How does a nanobody grip a surface where aromatic rings lie among charged side chains? The target, a NUDIX domain-containing protein from Actinomycetes, presents tryptophans and a phenylalanine alongside arginines and acidic residues. Covering rings shields them from water, but covering charges is costly unless they find polar partners.

Target sequence: MSALQQESCDGDGWAFCAQGHRHWGVFGASGLLVRHRDENAVERILLQHRAAWSHYGGTWGVPGGARRPAETAEQAARREAAEESDLDTTSLPVTGEFVDDHGGWSYTTVVVRAHLAVPVAARGGESVELRWVRADRLHELELHPGFAASWPHLRDRG

Starting nanobody: QVQLVESGGGLVQAGGSLRLSCAASGSIFGIIGMGWYRQAPGKQRELVAVILSDGEIYYADSVEGRSTISSDNAKNTVYLQLSSLKPEDTAVYYCNAGQRSPFKRSDYRDYWGQGTQVTVSS

This is the structural model for those sequences.
Amino acid sequence: MSALQQESCDGDGWAFCAQGHRHWGVFGASGLLVRHRDENAVERILLQHRAAWSHYGGTWGVPGGARRPAETAEQAARREAAEESDLDTTSLPVTGEFVDDHGGWSYTTVVVRAHLAVPVAARGGESVELRWVRADRLHELELHPGFAASWPHLRDRG
Amino acid sequence: QVQLVESGGGLVQAGGSLRLSCAASGSIFGIIGMGWYRQAPGKQRELVAVILSDGEIYYADSVEGRSTISSDNAKNTVYLQLSSLKPEDTAVYYCNAGQRSPFKRSDYRDYWGQGTQVTVSS
């Protein structure tokens, strides 16, 4: 293993997929989709509202980011959610996943289920808030393009 | 904040060449890479070329072999040399820079110039 591999290995950076598009995360990226179903069978998902000045600012999506070397998709998704919020990610069981594969780069959404829809506070300055949003009302929000593309495949998972 | 200023666009005959320039100023520490996108009327903005801070370069298939991206780090400037231009290269060309947060956030900030028009006549 070369010293350059060790020195450059945090996973952050631009990657280019087989279709010629630019993405974030040298080892791919992952996000955490937290679902809660209440006593009336109403599904809610936890979304973060991105700060207006950030990449895709003002849109709503799941907490996520670049995978680190040797992280599984689940490990990366939980780590990113814990860095971006006060959500306790350690007790949330995985109930599904979806891989958005672009060829040479992929985004994995890991689905977990929360027992309660407890309010979640944002950490850092790049998110305005996190909010539990009814799954059947997502059309009322401007969604992050990557999340919007994945949602039809996630809708019935977990 | 990063400010990007493009120059070098204009009207050129098919088969001709142009050199676009983009100067970066302001708080330029932490630039991941710089590059060029273009948008033709009625079309979505598309990637043209990117040069990363480590010198790695990417070209979109549509311009490979007909473009060269380079940088002058002393001037904080990137250049796009376009050659063998075709009418289909007519577009507004935008400079882009990505900047990593000094606080190691899970995202980065994109900056865009105002655009420079390239028009290729037949």
């Amino acid at each position: 293993m070369s010293a350059l591999q060790q020195e450059s290995c945090d996973g952050d950076g631009w990657a280019f997929c087989a279709q010629g598009h630019r993405h974030w995360g040298v080892f791919g990226a992952s996000g955490l989709l937290v679902r809660h179903r209440d006593e009336n069978a109403v599904e809610r998902i936890l979304l973060q509202h991105r700060a207006a000045w950030s990449h895709y600012g003002g849109t709503w999506g799941v907490p996520g980011g670049a995978r680190r070397p040797a992280e599984t998709a689940e490990q990366a998704a939980r780590r990113e959610a814990a860095e971006e919020s006060d959500l306790d990610t350690t007790s949330l069981p995985v109930t599904g996943e979806f891989v958005d594969d672009h060829g040479g780069w992929s985004y994995t959404t890991v689905v977990v289920r929360a027992h309660l829809a407890v309010p979640v506070a944002a950490r850092g300055g790049e998110s305005v808030e996190l909010r539990w949003v009814r799954a059947d009302r997502l059309h009322e929000l401007e969604l992050h393009p990557g999340f919007a593309a994945s949602w039809p495949h996630l809708r019935d998972r977990g | 904040q990063v400010q990007l200023v493009e120059s070098g666009g204009g009207l050129v005959q098919a088969g001709g060449s142009l050199r676009l320039s983009c100067a970066a100023s302001g708080s330029i520490f932490g630039i991941i890479g710089m590059g060029w996108y273009r948008q033709a009327p009625g079309k979505q903005r598309e990637l043209v070329a990117v040069i990363l801070s480590d010198g790695e370069i990417y070209y979109a298939d549509s311009v490979e072999g007909r473009s060269t991206i380079s940088s002058d780090n002393a001037k904080n400037t990137v250049y796009l040399q376009l050659s063998s231009l075709k009418p289909e290269d007519t577009a507004v060309y935008y400079c882009n820079a990505g900047q990593r947060s000094p606080f190691k956030r899970s995202d980065y900030r994109d900056y865009w110039g105002q655009g420079t028009q390239v028009t290729v006549s037949s």

Every structure and outcome here comes from computation, with no affinity measured. Numbering runs sequentially along each chain rather than by an antibody scheme, and all mutations are in the nanobody. The starting design is the first running best.

## Round 1

Q: What do M34F in CDR1 and D107L and D110S in CDR3 do?

A: Predicted affinity decreases sharply. D107 forms a salt bridge with target R50, D110 pairs with target R22 and hydrogen-bonds to target H55, and M34 only grazes target W14. The variant has no reliable pose. Losing both acids is a plausible cause, though the phenylalanine may contribute.

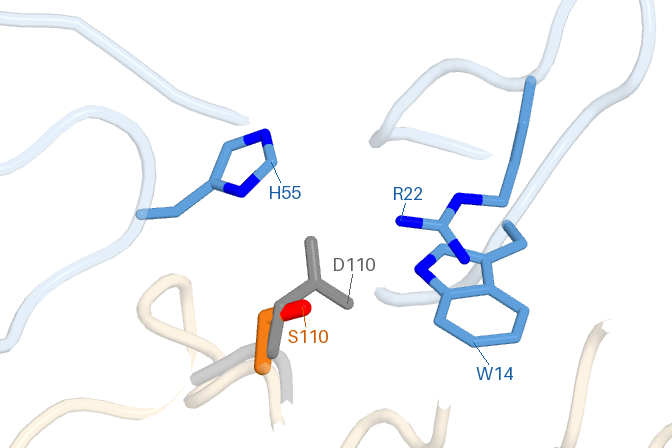
D110S is overlaid on the earlier pose near target W14, R22 and H55, with the old side chain gray, the new one orange and target residues blue. Throughout, dashed lines are the polar contacts of just the one model drawn; the text follows the consensus of the predictions, so the two can differ.

## Round 2

Q: How do Y58L in CDR2 and R100K in CDR3 fare?

A: They underperform in silico. Y58 rests against target F16 and G20, while R100 pairs with target D12. Leucine stays hydrophobic and lysine stays positive, yet the model cannot place the variant with confidence, suggesting that shape matters at one or both positions.

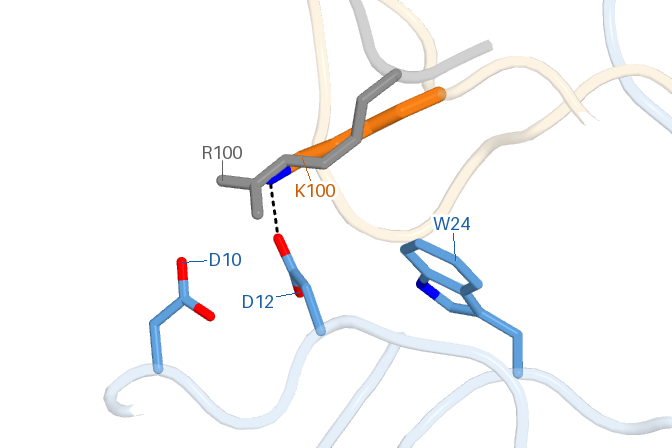
R100K is shown with target D10, D12 and W24.

## Round 3

Q: What about Y58R with G98A and Y108F in CDR3?

A: This variant comes out far behind in the prediction. Y108 lies against target W14, W24 and H55 and hydrogen-bonds to target R22. Phenylalanine lacks its hydroxyl, arginine puts charge where Y58 meets target F16, and alanine adds bulk where G98 skims target W14. With no dependable pose, these effects cannot be separated.

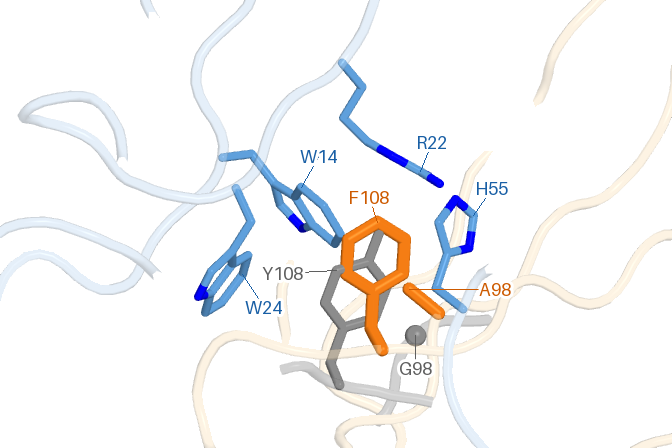
Y108F and G98A appear with target W14, R22, W24 and H55.

## Round 4

Q: What does Y108D do alone?

A: The nanobody is much less likely to bind, by the model, and its placement becomes uncertain. A small, charged aspartate is probably a poor cover for the rings of target W14 and W24, even with target R22 nearby.

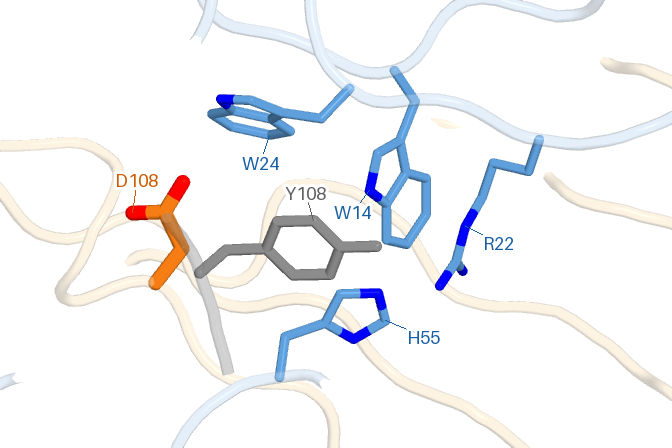
Y108D is overlaid on the earlier pose beside target W14, R22, W24 and H55.

## Round 5

Q: What follows from V50I and Y58N in CDR2 plus N96F in CDR3?

A: Predicted affinity decreases. V50 contacts target W14 and F16, and N96 hydrogen-bonds to target R22. No clear pose emerges afterward. Crowding at positions 50 and 96, or loss of the Y58 ring beside target F16, could be responsible.

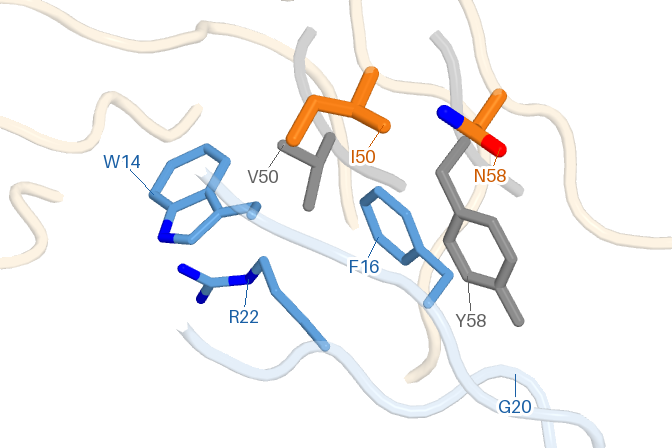
V50I and Y58N are shown with target W14, F16, G20 and R22.

## Round 6

Q: How do I32L, Y58R and R109Y, one in each CDR, perform?

A: They underperform heavily in silico. Beforehand, I32 touches target W14 and W24, Y58 covers target F16, and R109 leans on target W53. Altering all these aromatic contacts together leaves no trustworthy pose and no single mutation to blame.

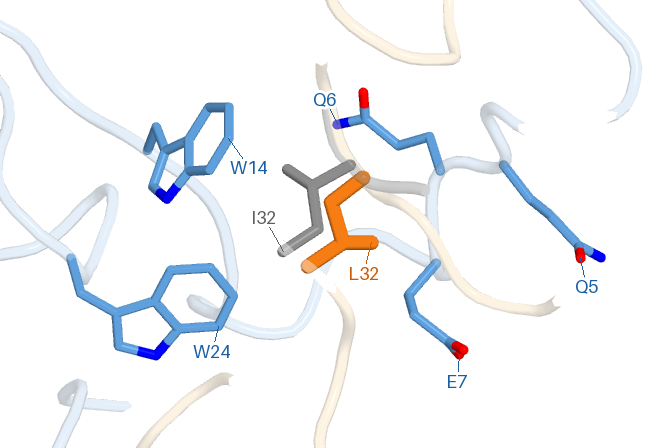
I32L appears with target Q5, Q6, E7, W14 and W24.

## Round 7

Q: What happens with the adjacent CDR3 mutations D107E and Y108P?

A: The pair comes out ahead in the prediction and joins the running best. Position 107 trades its salt bridge with target R50 for packing against target W24 and H55. P108 still meets target W14 and W24, but lacks the tyrosine's contacts with target H55 and R22. Elsewhere, nanobody R105 gains a salt bridge to target D12, while D110 loses its hydrogen bond to target H55. Unlike aspartate, proline offers a nonpolar ring, and it may also steady the loop, although neither mutation is tested alone.

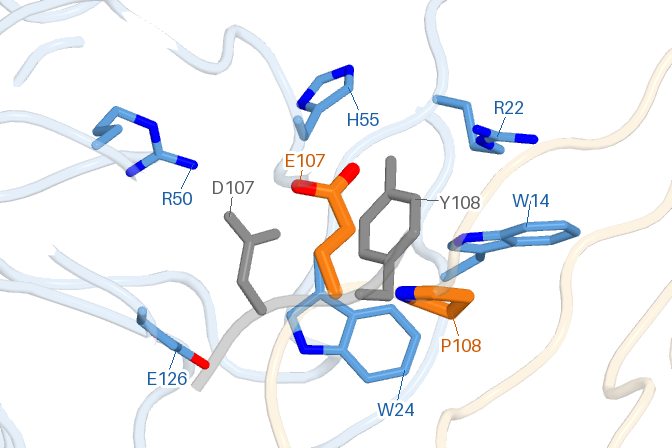
Y108P and D107E are shown with target W14, R22, W24, R50, H55 and E126.

## Round 8

Q: What do V50Y and D54S do in CDR2?

A: Binding becomes less likely, by the model. Y50 keeps contact with target F16 and hydrogen-bonds to target R22, but leaves target W14. S54 removes a negative charge near target E7. The pose shifts, bringing nanobody F103 against target W53. The larger tyrosine may disturb the fit more than these apparent gains repay.

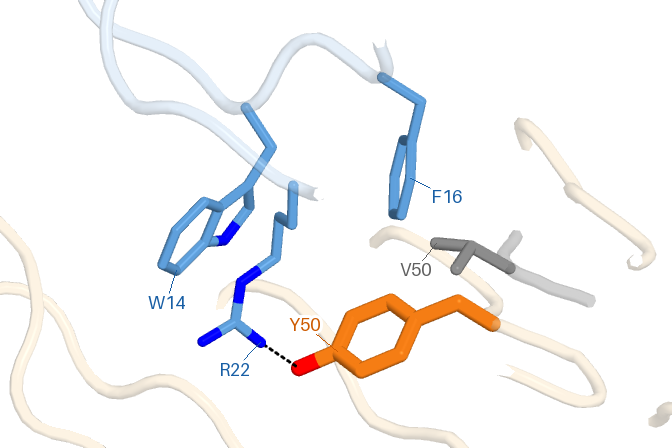
V50Y appears with target W14, F16 and R22.

## Round 9

Q: How does CDR3 respond to P108L and R109I?

A: Predicted affinity decreases steeply. P108 sits against target W14 and W24, and R109 against target W53, but their replacements cannot be placed reliably. Hydrophobicity alone seems not to replace proline's rigidity, arginine's ability to lie along a ring, or both.

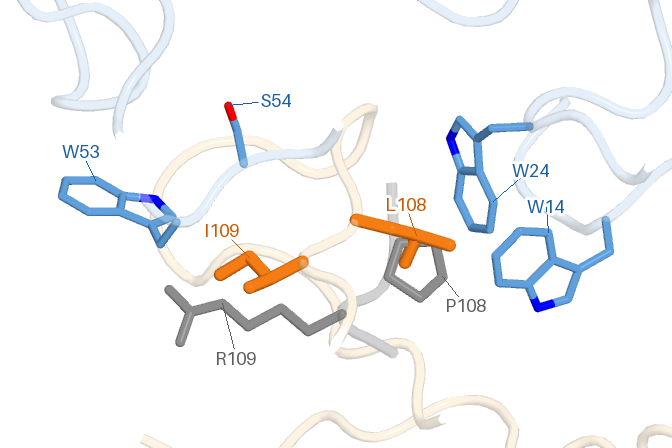
P108L and R109I are shown with target W14, W24, W53 and S54.

## Round 10

Q: What is the effect of E107L with R109T?

A: The variant falls far behind in the prediction. L107 preserves packing against target W24 and H55, but the shorter T109 loses target W53. The nanobody also shifts, and its R105 no longer pairs with target D12. Those losses may explain the drop.

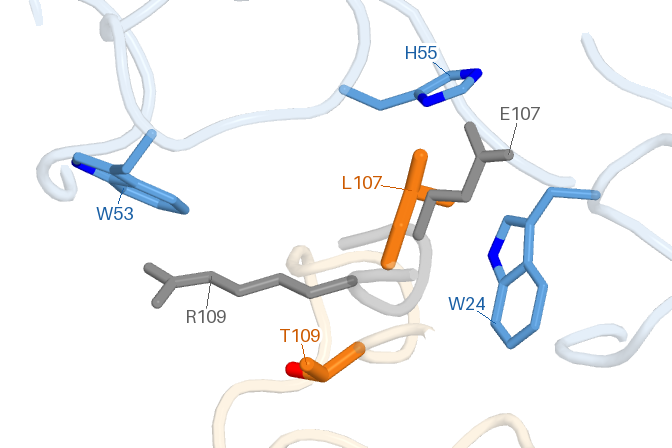
E107L and R109T appear with target W24, W53 and H55.

## Round 11

Q: What comes of D54N, Y58K and D110N?

A: Together they underperform badly in silico, with no settled pose. N54 removes the like charge near target E7, but K58 gives up the ring against target F16, and neutral N110 cannot form a salt bridge with target R22. Either loss could outweigh the relief.

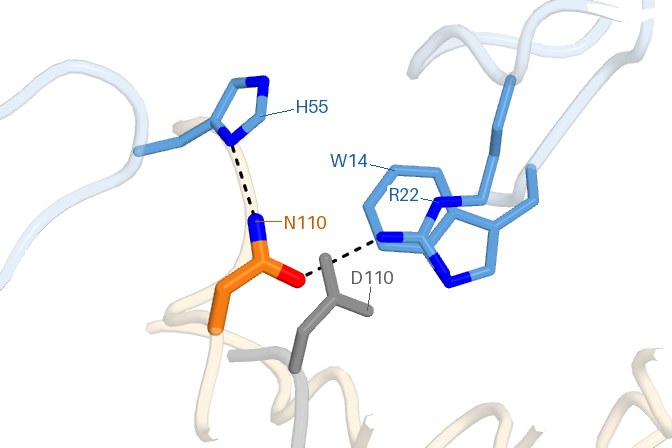
D110N is shown with target W14, R22 and H55.

## Round 12

Q: How do L52Q and Y58W in CDR2 fare with F103V in CDR3?

A: Predicted affinity increases, and all three carry forward. Q52 lies against target W14 as leucine does. W58 reaches target F16 and G20, whereas Y58 by this stage contacts only F16. V103 brushes target E126, where F103 has no consistent partner. The broader tryptophan ring is a plausible contributor, but the gain belongs to the set.

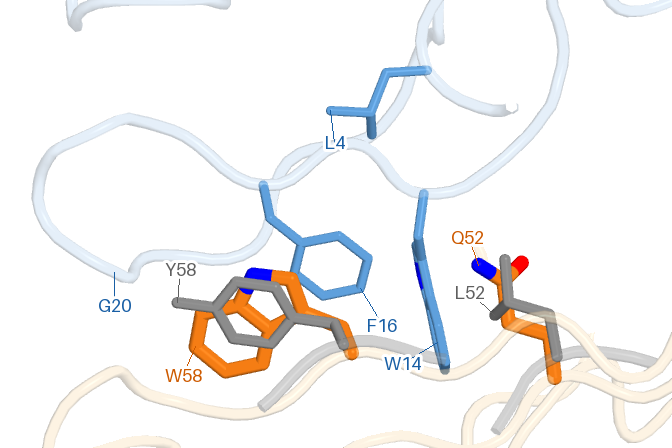
Y58W and L52Q appear with target L4, W14, F16 and G20.

## Round 13

Q: What do R100Y and P108A do?

A: They make binding far less likely, by the model, and leave the pose unresolved. R100 pairs with target D12, and both R100 and P108 contact target W24. Tyrosine removes the charge, while alanine probably loosens the loop and covers less of that ring.

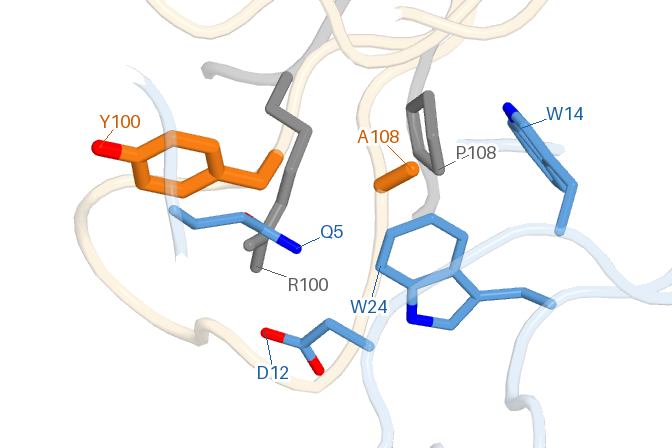
P108A and R100Y are shown with target Q5, D12, W14 and W24.

## Round 14

Q: What does N96V do at the base of CDR3?

A: It outperforms the running best in silico and is kept. Valine gives up asparagine's hydrogen bond to target R22 and makes only glancing contact there. Nanobody framework residue Y37 now hydrogen-bonds to that arginine, and Q52 gains a hydrogen bond to the backbone of target W14. A compact, strand-favoring valine may help these neighbors settle into place.

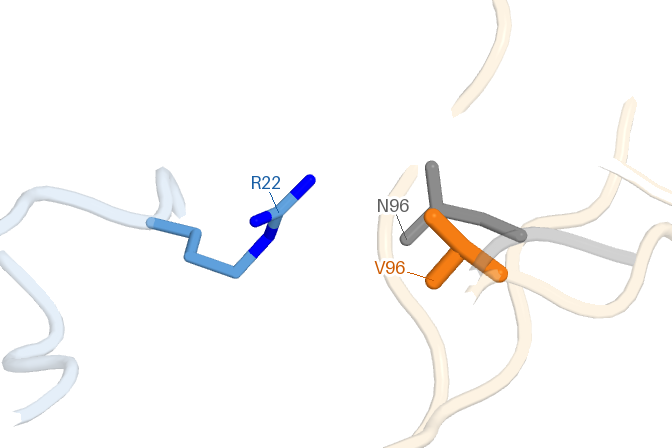
N96V appears beside target R22.

## Round 15

Q: How does Q52F perform on its own?

A: Predicted affinity decreases greatly. Q52 both packs against target W14 and hydrogen-bonds to its backbone, while the variant has no convincing pose. Phenylalanine cannot make that bond, but neither can the earlier leucine, so its rigid bulk probably matters too.

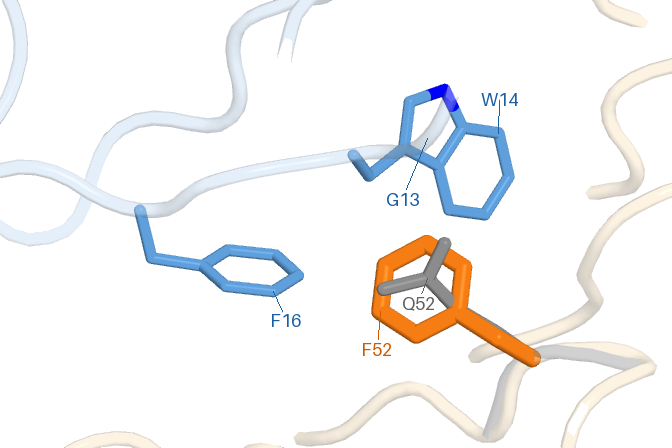
Q52F is overlaid on the earlier pose near target G13, W14 and F16.

## Round 16

Q: What changes with W58V?

A: The design comes out behind in the prediction. Valine retains target F16 but no longer reaches target G20. Nanobody Y37 and L47 also lose contacts with target R22, and R100 with target W24. The large ring appears to support the fit beyond its immediate neighbors.

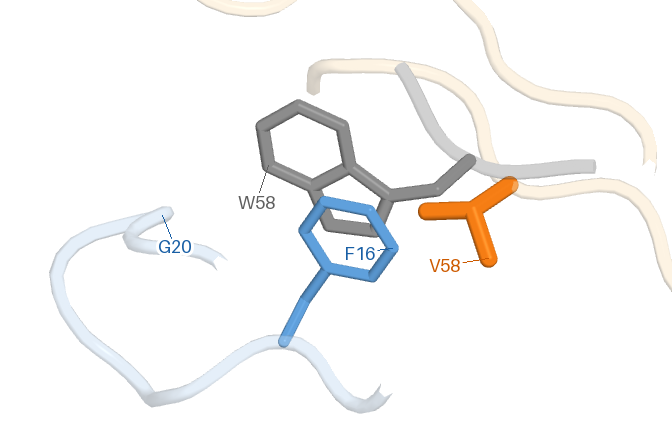
W58V is shown with target F16 and G20.

## Round 17

Q: What results from S101P, P108R and D110N in CDR3?

A: The variant underperforms by a wide margin in silico and cannot be confidently positioned. S101 has no stable target contact, but proline could reshape the loop. R108 replaces a compact ring against target W24, and N110 removes the charge paired with target R22. Any of these may contribute.

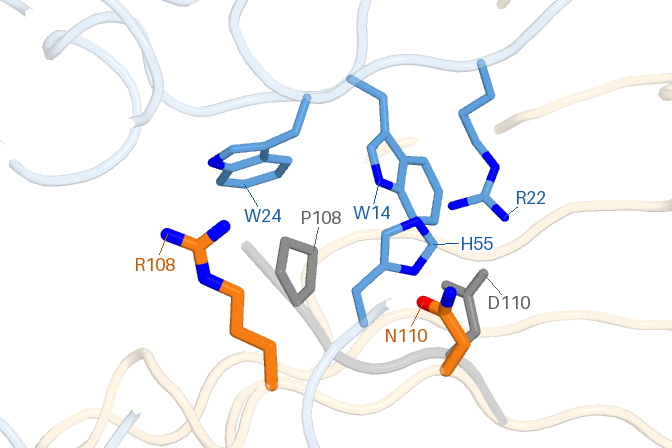
P108R and D110N are overlaid on the earlier pose with target W14, R22, W24 and H55.

## What the target wants

The overall best is the round 14 design, carrying L52Q, Y58W, N96V, F103V, D107E and Y108P. It comes out far ahead of the start in the prediction, with a confidently modelled interface.

Final nanobody: QVQLVESGGGLVQAGGSLRLSCAASGSIFGIIGMGWYRQAPGKQRELVAVIQSDGEIWYADSVEGRSTISSDNAKNTVYLQLSSLKPEDTAVYYCVAGQRSPVKRSEPRDYWGQGTQVTVSS

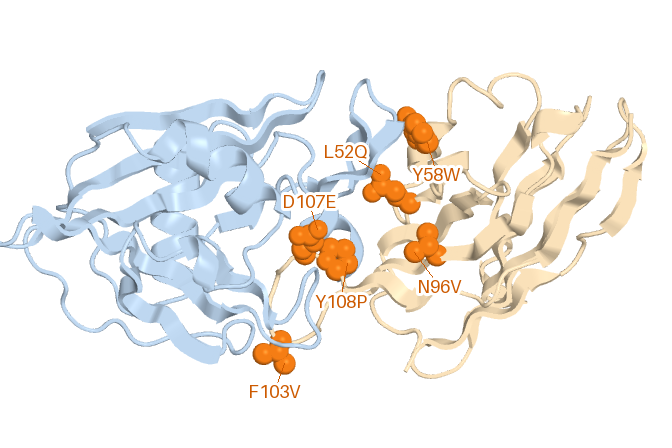
The final complex shows the target in pale blue and the nanobody in pale orange, with side chains that differ from the start as orange spheres.

The predictions favor closely fitted cover for the target's aromatic residues. Nanobody I32, V50 and Q52 surround target W14, with the glutamine also bonding to its backbone. Nanobody L47, V50 and a broad ring at 58 cover target F16. In CDR3, E107 and P108 meet target W24.

They also favor polar partners for the surrounding charges. Nanobody D110 and Y37 hold target R22, with a small valine nearby at 96. Nanobody R100 and R105 pair with target D12, R105 also with target D10, and K104 with target E84.

Single mutations argue against phenylalanine at 52, valine at 58 and aspartate at 108. The predictions also disfavor enlarging V50, neutralizing D110, or replacing R100, P108 or R109, though that evidence comes only from combined mutations.